# A minibinder on the helical face of terminase

The surface of terminase covered by this minibinder is built mostly from helices, with leucines and a phenylalanine lying among charged and polar side chains. The binder, 68 residues long, lay across it with two helices joined by a loop. All structures and effects described here came from structure prediction, not measurement, and real binding may differ.

Target sequence: MAVPSAKVLREYLGEDYEESDEELIKLYVETHQFYRRLQKEVKSSKLMYEYTNKAGATNMVKNPLSIELTKTVQTLNNLLKSLGLTPSQRKKLNQGNGSGEDDDDFDDF

Starting binder: MSKKKIILSAKLINLKSILIELEELVYILSQMEGENAKELEKGAKKAEKQAEKAIKEVKKKIEEEEKQ

Co-folded model of the target and the binder:
């Protein structure tokens, strides 16, 4: 997923842009850039590690960065939701030209 | 509560949740060794600081809305 610039995000918001969105936009850009760096590190690493505790028991544990990568995706989605830019929200914006109000049935997620 | 305040409150709730996740991420990275982990930690700290700024701005807007 390409990292949209702050300018692109402001353009998507258009008339709906509010000053309170500026810091959320910056957070999205920063978090997305971090996500790409984290994704690179995870792809170059093992997804599962053997971990042997002090008692000598060995278990397979998930790479902690893989766990954080998943959480970072969730963070990016939550930020899009706060900005009104999820796919469901974009469909509403596109459809609103004709009617001015739409009945949302179900979010994509 | 006004519609604007409801939207701002939802943004604040989401941002506080995001900050908690970023604080945990910074902590996990701080426990790891190596230059790659330190660079990731720097990036995570930038996001954490940006989340703090966003929270402050949303709180400020909520207070301004309450004074109107």
């Amino acid at each position: 997923m390409a990292v949209p610039s702050a300018k692109v995000l402001r353009e998507y918001l258009g008339e709906d842009y509010e000053e309170s969105d500026e810091e959320l936009i910056k957070l999205y850009v920063e978090t997305h850039q971090f996500y790409r760096r984290l994704q690179k590190e995870v792809k170059s690493s093992k997804l599962m590690y053997e971990y042997t505790n002090k008692a000598g028991a060995t278990n397979m544990v998930k790479n902690p960065l893989s766990i954080e990568l998943t959480k970072t995706v969730q963070t990016l989605n939550n930020l899009l939701k706060s900005l009104g830019l999820t796919p469901s929200q974009r469909k509403k914006l596109n459809q609103g030209n004709g009617s001015g109000e739409d009945d949302d049935d179900f979010d994509d997620f | 509560m006004s519609k604007k305040k409801i939207i701002l409150s939802a943004k604040l709730i989401n941002l506080k949740s995001i900050l908690i996740e970023l604080e945990e991420l910074v902590y996990i990275l701080s426990q790891m060794e190596g230059e790659n982990a330190k660079e990731l930690e720097k990036g995570a700290k930038k996001a954490e600081k940006q989340a703090e700024k966003a929270i402050k701005e949303v709180k400020k807007k909520i207070e301004e809305e309450e004074k109107q």

Each variant was made from the working design, the best one so far, and compared with it. Replacements always refer to the binder.

## The flanks and middle of the first helix

The first variant was I28Y+A54F. In the starting design, I28 of the first helix packed on target E68, and A54 of the second on target E23. The predicted effect on binding was strongly detrimental. No reliable bound arrangement emerged, perhaps because one or both rings were hard to accommodate.

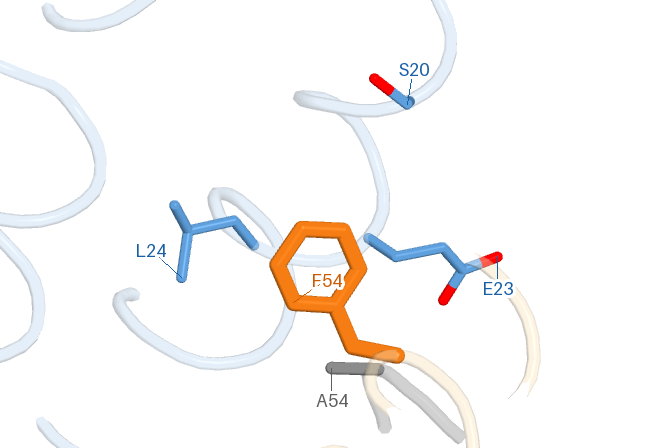
Binder replacement A54F near target S20, E23 and L24, with the old side chain gray, the new one orange and target residues blue. Dashes in these pictures mark polar contacts in a single prediction; the text follows the consensus of the predictions, so the two can differ.

L15Y+K61N replaced a leucine resting on target L24 and a lysine forming a salt bridge with target E19. The modelled result was unfavorable. The binder's placement became uncertain, so the loss of a fitted leucine could not be separated from the loss of a charge pair.

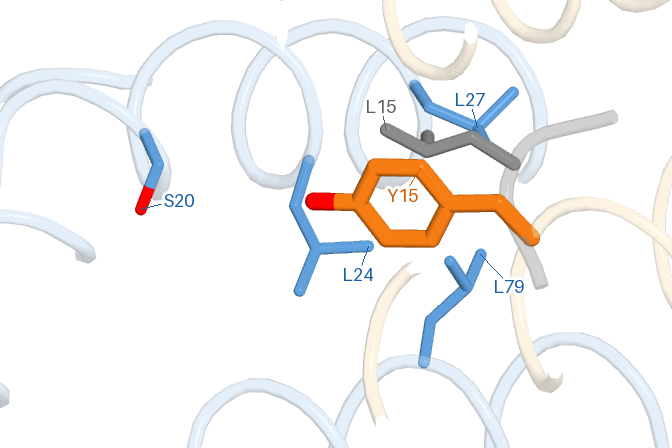
Binder replacement L15Y with target S20, L24, L27 and L79.

E21Q+L22F altered the middle of the first helix, where E21 only grazed target K71 and T75, and L22 hardly reached target L27. With these in place, the binder was predicted to far outperform the starting sequence, and it became the working design. Q21 packed on target K71 and hydrogen-bonded to T72 and T75, while F22 lay against target T31 and F34. The neutral amide probably suited the threonine hydroxyls, and the ring reached nonpolar surface that leucine had missed, although their shares of the gain were not separated.

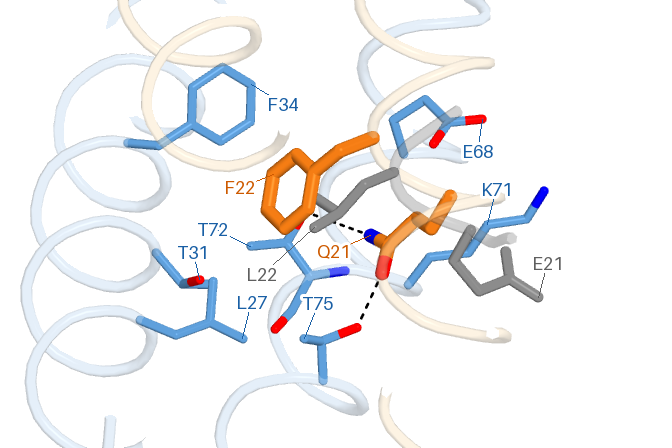
Binder replacements E21Q and L22F with target L27, T31, F34, E68, K71, T72 and T75.

## Contacts around target E23, L24 and F34

L15I+A54Y changed the residues packed on target L24 and E23, respectively. Its computed effect on binding was detrimental. I15 lost target L24 and only brushed L27 and L79, whereas Y54 packed on target E23 and L24, and binder E57 lost its contact with E23. A ring could therefore fit at position 54, but it may not have compensated for the leucine's packing.

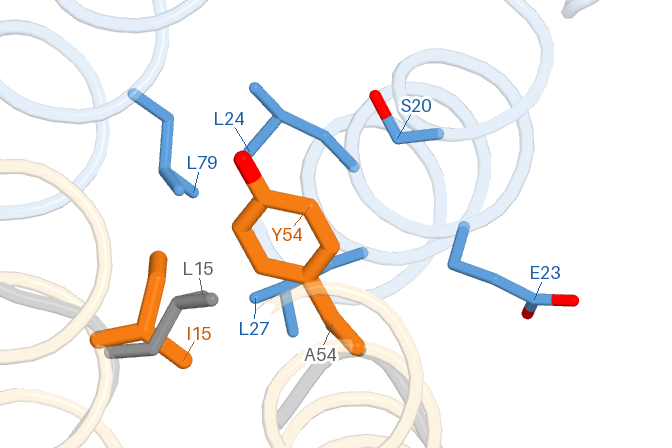
Binder replacements A54Y and L15I with target S20, E23, L24, L27 and L79.

In L15H+L40H, histidines replaced the leucine on target L24 and a second-helix leucine nestled among target F34, R37, L38 and E41. The prediction was very unfavorable, with no dependable model of the complex. A polar ring is plausibly a poor substitute for leucine at either nonpolar contact.

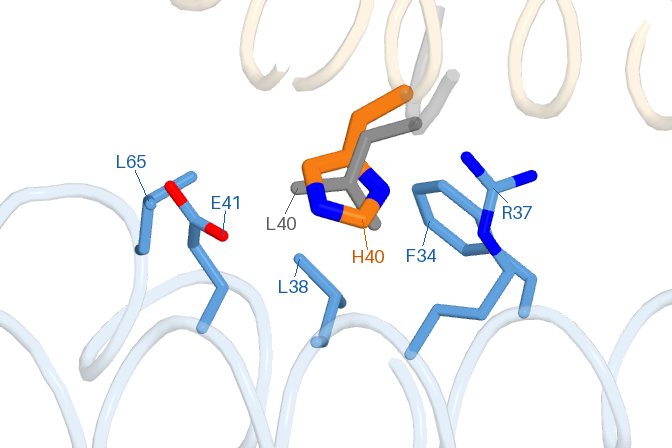
Binder replacement L40H with target F34, R37, L38, E41 and L65.

K53H+A54H changed neighbors facing target E23, which K53 scarcely touched and A54 packed against. This binder was expected to fall far short of the working design. It could not be placed with confidence, leaving no contacts to explain the loss.

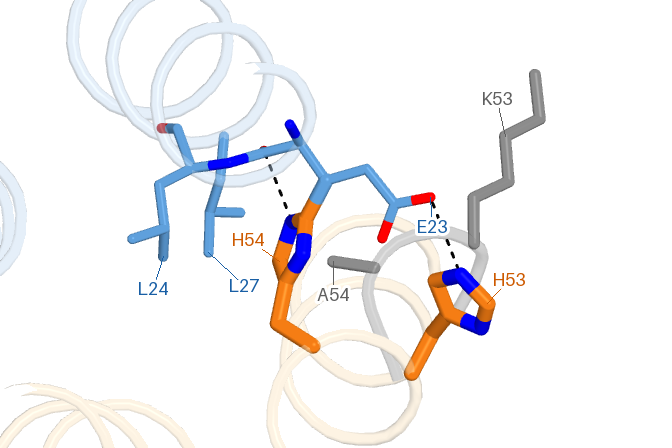
Binder replacements A54H and K53H with target E23, L24 and L27.

L40K+A51P replaced the leucine beside target F34 and L38 and an alanine lying on target L27. The modelled effect was severely detrimental, and again no clear binding mode appeared. Lysine would bring charge into a partly nonpolar site, and proline interrupts a helix's backbone hydrogen bonds, so either could have been responsible.

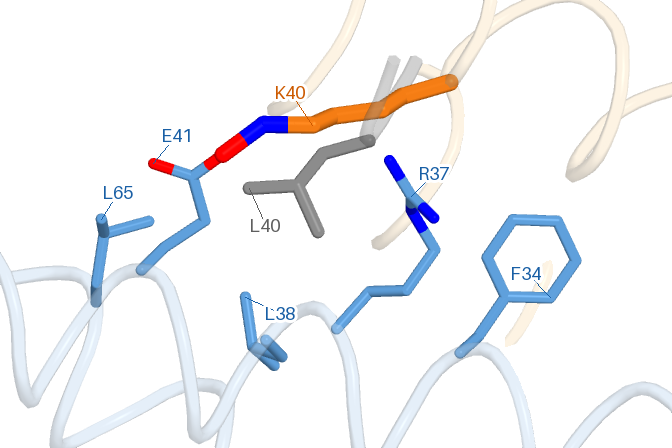
Binder replacement L40K with target F34, R37, L38, E41 and L65.

F22L+A54I restored leucine in place of the ring on target T31 and F34, and enlarged the alanine on target E23. The computed outcome was highly unfavorable, without a trustworthy bound structure. Removing the ring probably cost packing, though isoleucine at position 54 may also have contributed.

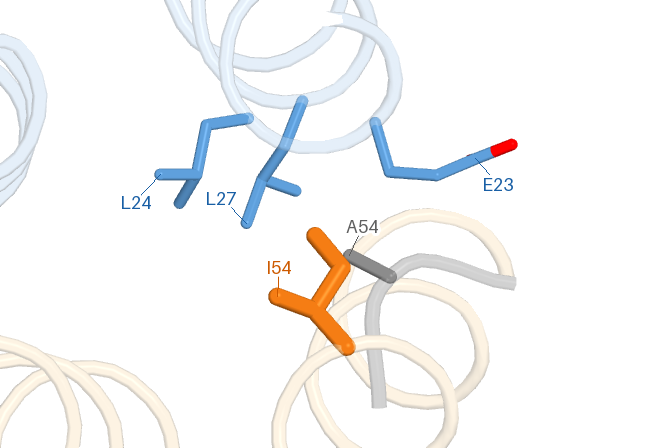
Binder replacement A54I with target E23, L24 and L27.

## The second helix opposite target E30

K46R+A47V changed two loosely engaged residues: K46 just reached target E30, and A47 skimmed target L27, E30 and T31. The binder was predicted to outperform the working design, and both replacements were carried forward. R46 formed a salt bridge with target E30, and both new side chains packed on that glutamate. Arginine's broad charged group and valine's added bulk apparently outweighed the nearby positive charge of target R37 and the loss of the hydrogen bond from binder Q21 to target T72.

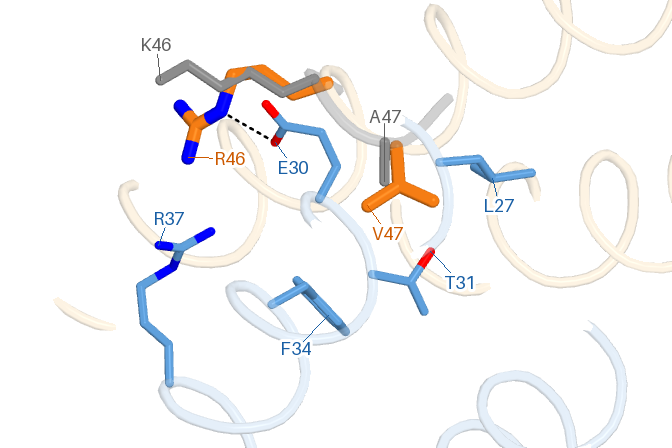
Binder replacements A47V and K46R with target L27, E30, T31, F34 and R37.

## The core and the margins

N14A+L25F replaced an asparagine hydrogen-bonded to target S82 and a leucine packed between target F34 and E68. The expected effect on binding was strongly detrimental. A14 could not make the hydrogen bond. F25 kept the leucine's partners, but binder E24 lost its salt bridge to target K71, suggesting that the helix had shifted.

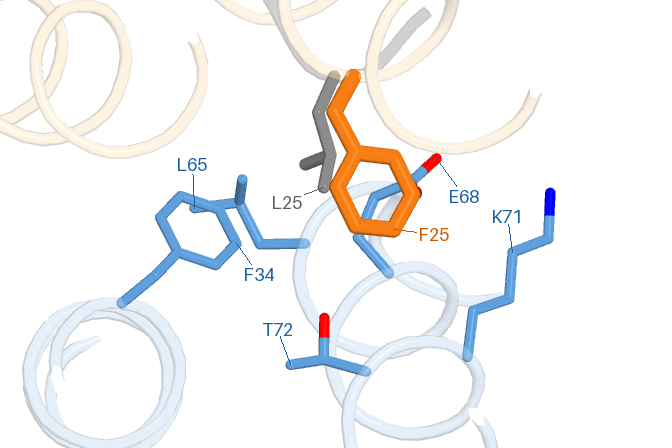
Binder replacement L25F with target F34, L65, E68, K71 and T72.

K4R+E35G involved one residue near the start of each helix, neither in steady contact with the target. Essentially no effect was predicted, and the working design was retained. G35 stayed clear of the target, while R4 gained a salt bridge to target E18 that may have been too exposed to solvent to matter.

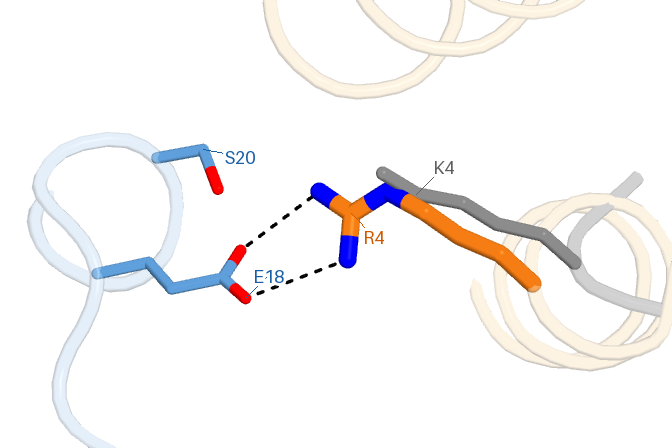
Binder replacement K4R with target E18 and S20.

L40I+K61A changed the leucine among target F34, R37, L38 and E41, and a lysine that now rested on target S20. In the model, this binder roughly matched the working design and was not adopted. I40 kept target F34 and E41, A61 barely met target S20, and binder V47 gained packing on F34. Another aliphatic residue thus seemed adequate at position 40, and the lysine dispensable.

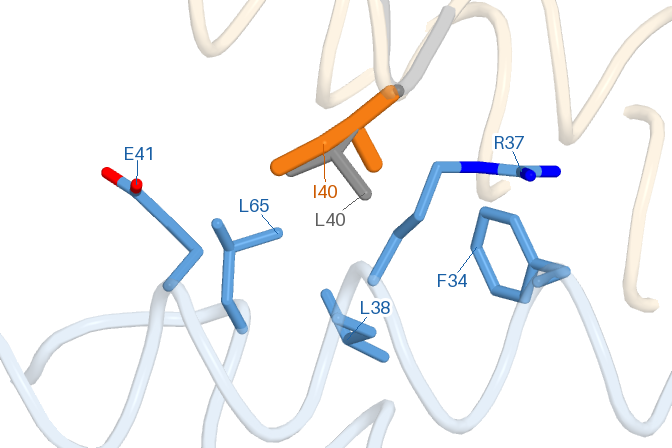
Binder replacement L40I with target F34, R37, L38, E41 and L65.

## The center of the interface and its neighbors

F22L+R46E exchanged the ring on target T31 and F34 and the arginine paired with target E30. The computed effect was markedly detrimental. L22 made no stable contact, E46 hardly touched target E30, and binder L29 slipped off target F34. Lost packing and repulsion between the glutamates were both plausible causes.

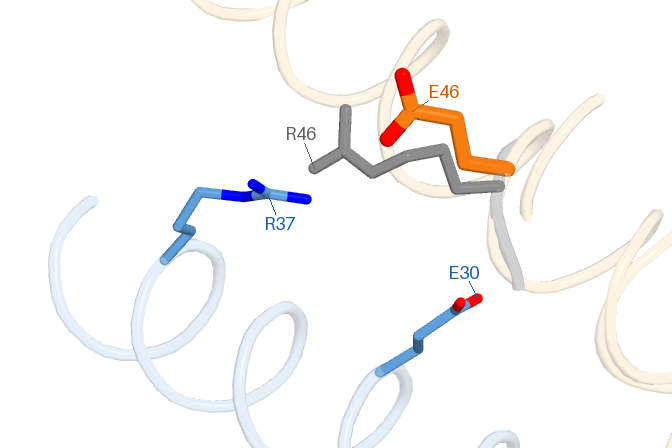
Binder replacement R46E with target E30 and R37.

Q21K+R46N replaced the glutamine that packed on target K71 and hydrogen-bonded to T75, along with the arginine at target E30. The modelled result was unfavorable. K21 only grazed target T75, and N46 packed on target E30 without a salt bridge. Binder E24 also lost its pairing with target K71, so weakened polar contacts on both helices probably explained the decline.

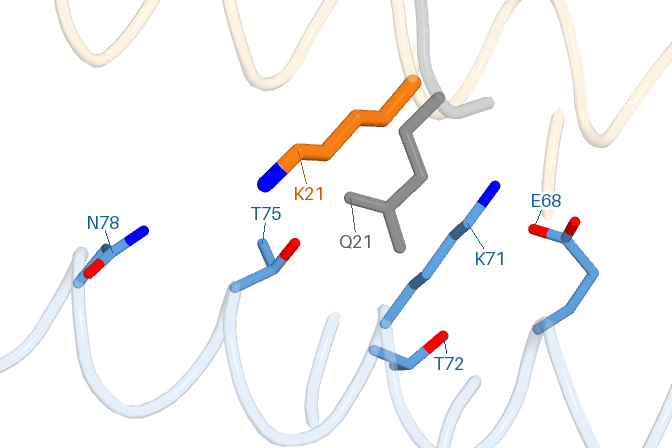
Binder replacement Q21K with target E68, K71, T72, T75 and N78.

F22I+L29E altered two residues on target F34, of which F22 also touched target T31 and L29 target L65. This binder was predicted to perform far below the working design. I22 packed on target T75 instead, E29 lay against the like-charged target E68 despite a backbone hydrogen bond to it, and binder L25 also left F34. The nonpolar cluster around that ring appeared to have come apart.

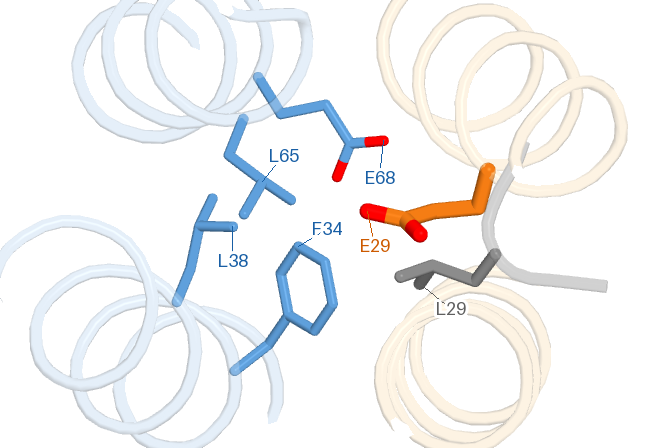
Binder replacement L29E with target F34, L38, L65 and E68.

F22S+A54S put serines in place of the ring on target T31 and F34 and the alanine on target E23. The predicted effect was strongly detrimental. S22 had no lasting contact. S54 hydrogen-bonded to the side chain and backbone of target E23, but binder Q50 lost its own bond to that backbone. The new polar contacts seemingly could not make up for the missing ring.

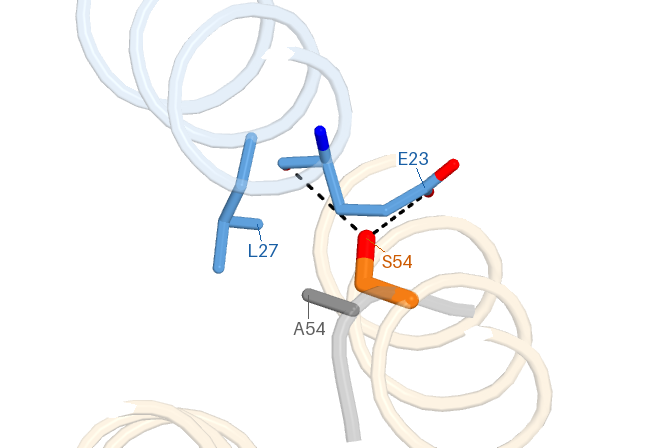
Binder replacement A54S with target E23 and L27.

L29I+E57Y changed the leucine on target F34 and L65 and a glutamate lying on target S20 and E23. The computed outcome was about neutral, so the working design stood. I29 kept only target F34, whereas Y57 retained the old partners and added packing and a hydrogen bond with target E19. Binder E24 lost its salt bridge to target K71, and gains and losses may have cancelled.

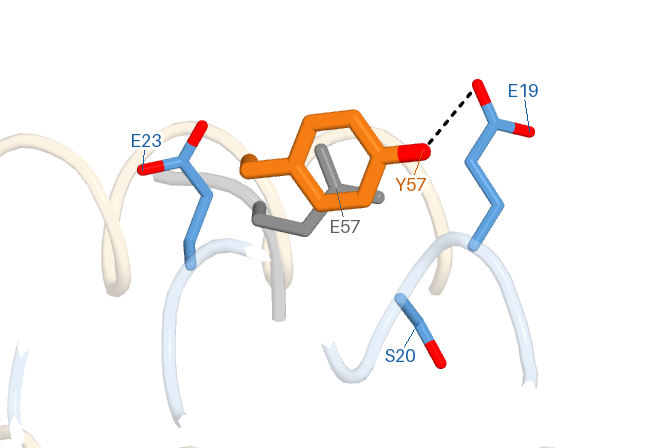
Binder replacement E57Y with target E19, S20 and E23.

K11M+Q21L replaced a lysine by then only brushing target L24 and S82, and the glutamine at target K71 and T75. The binder was expected to underperform the working design by a wide margin. M11 packed on target S82, and L21 still packed on target K71 but could not hydrogen-bond to T75. That missing bond was a likely contributor, although the methionine's part was not isolated.

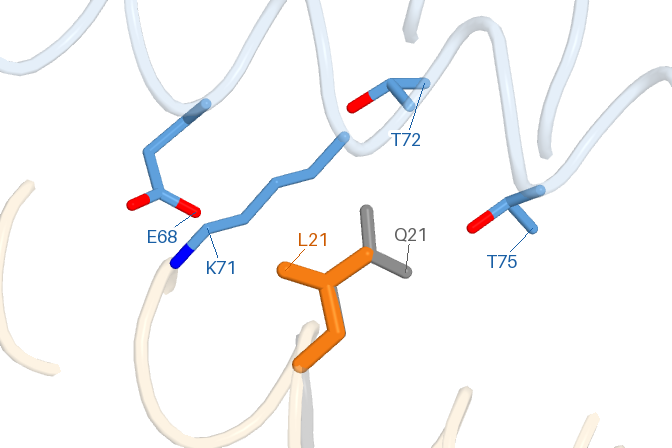
Binder replacement Q21L with target E68, K71, T72 and T75.

## What the predictions favor on this surface

The best design carried E21Q+L22F+K46R+A47V. It had a confidently modelled interface and was predicted to bind far better than the starting binder.

Final binder: MSKKKIILSAKLINLKSILIQFEELVYILSQMEGENAKELEKGAKRVEKQAEKAIKEVKKKIEEEEKQ

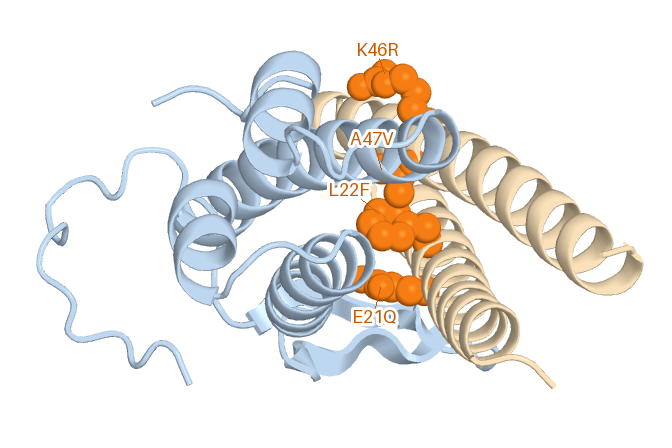
The final complex, with the target pale blue, the binder pale orange and the side chains that differ from the start as orange spheres.

Because replacements came in pairs, preferences at single positions remain inferences. The predictions favored a nonpolar core around target F34, built from phenylalanine at binder position 22, leucine at 25, and leucine or isoleucine at 29 and 40. Every variant that gave up F22 fared much worse. Around this core, they favored leucine at binder position 15 for target L24, glutamine at 21 for target T75, and arginine at 46 with valine at 47 for target E30. The binder's N14 and Q50 supplied hydrogen bonds to target S82 and E23.

The changes to avoid, on this evidence, were charged or polar side chains in the core, proline within the second helix, and departures from alanine at binder position 54, none of which appeared in an improved variant. Added contacts at the margins, from binder positions 4 and 57, came with no net predicted benefit.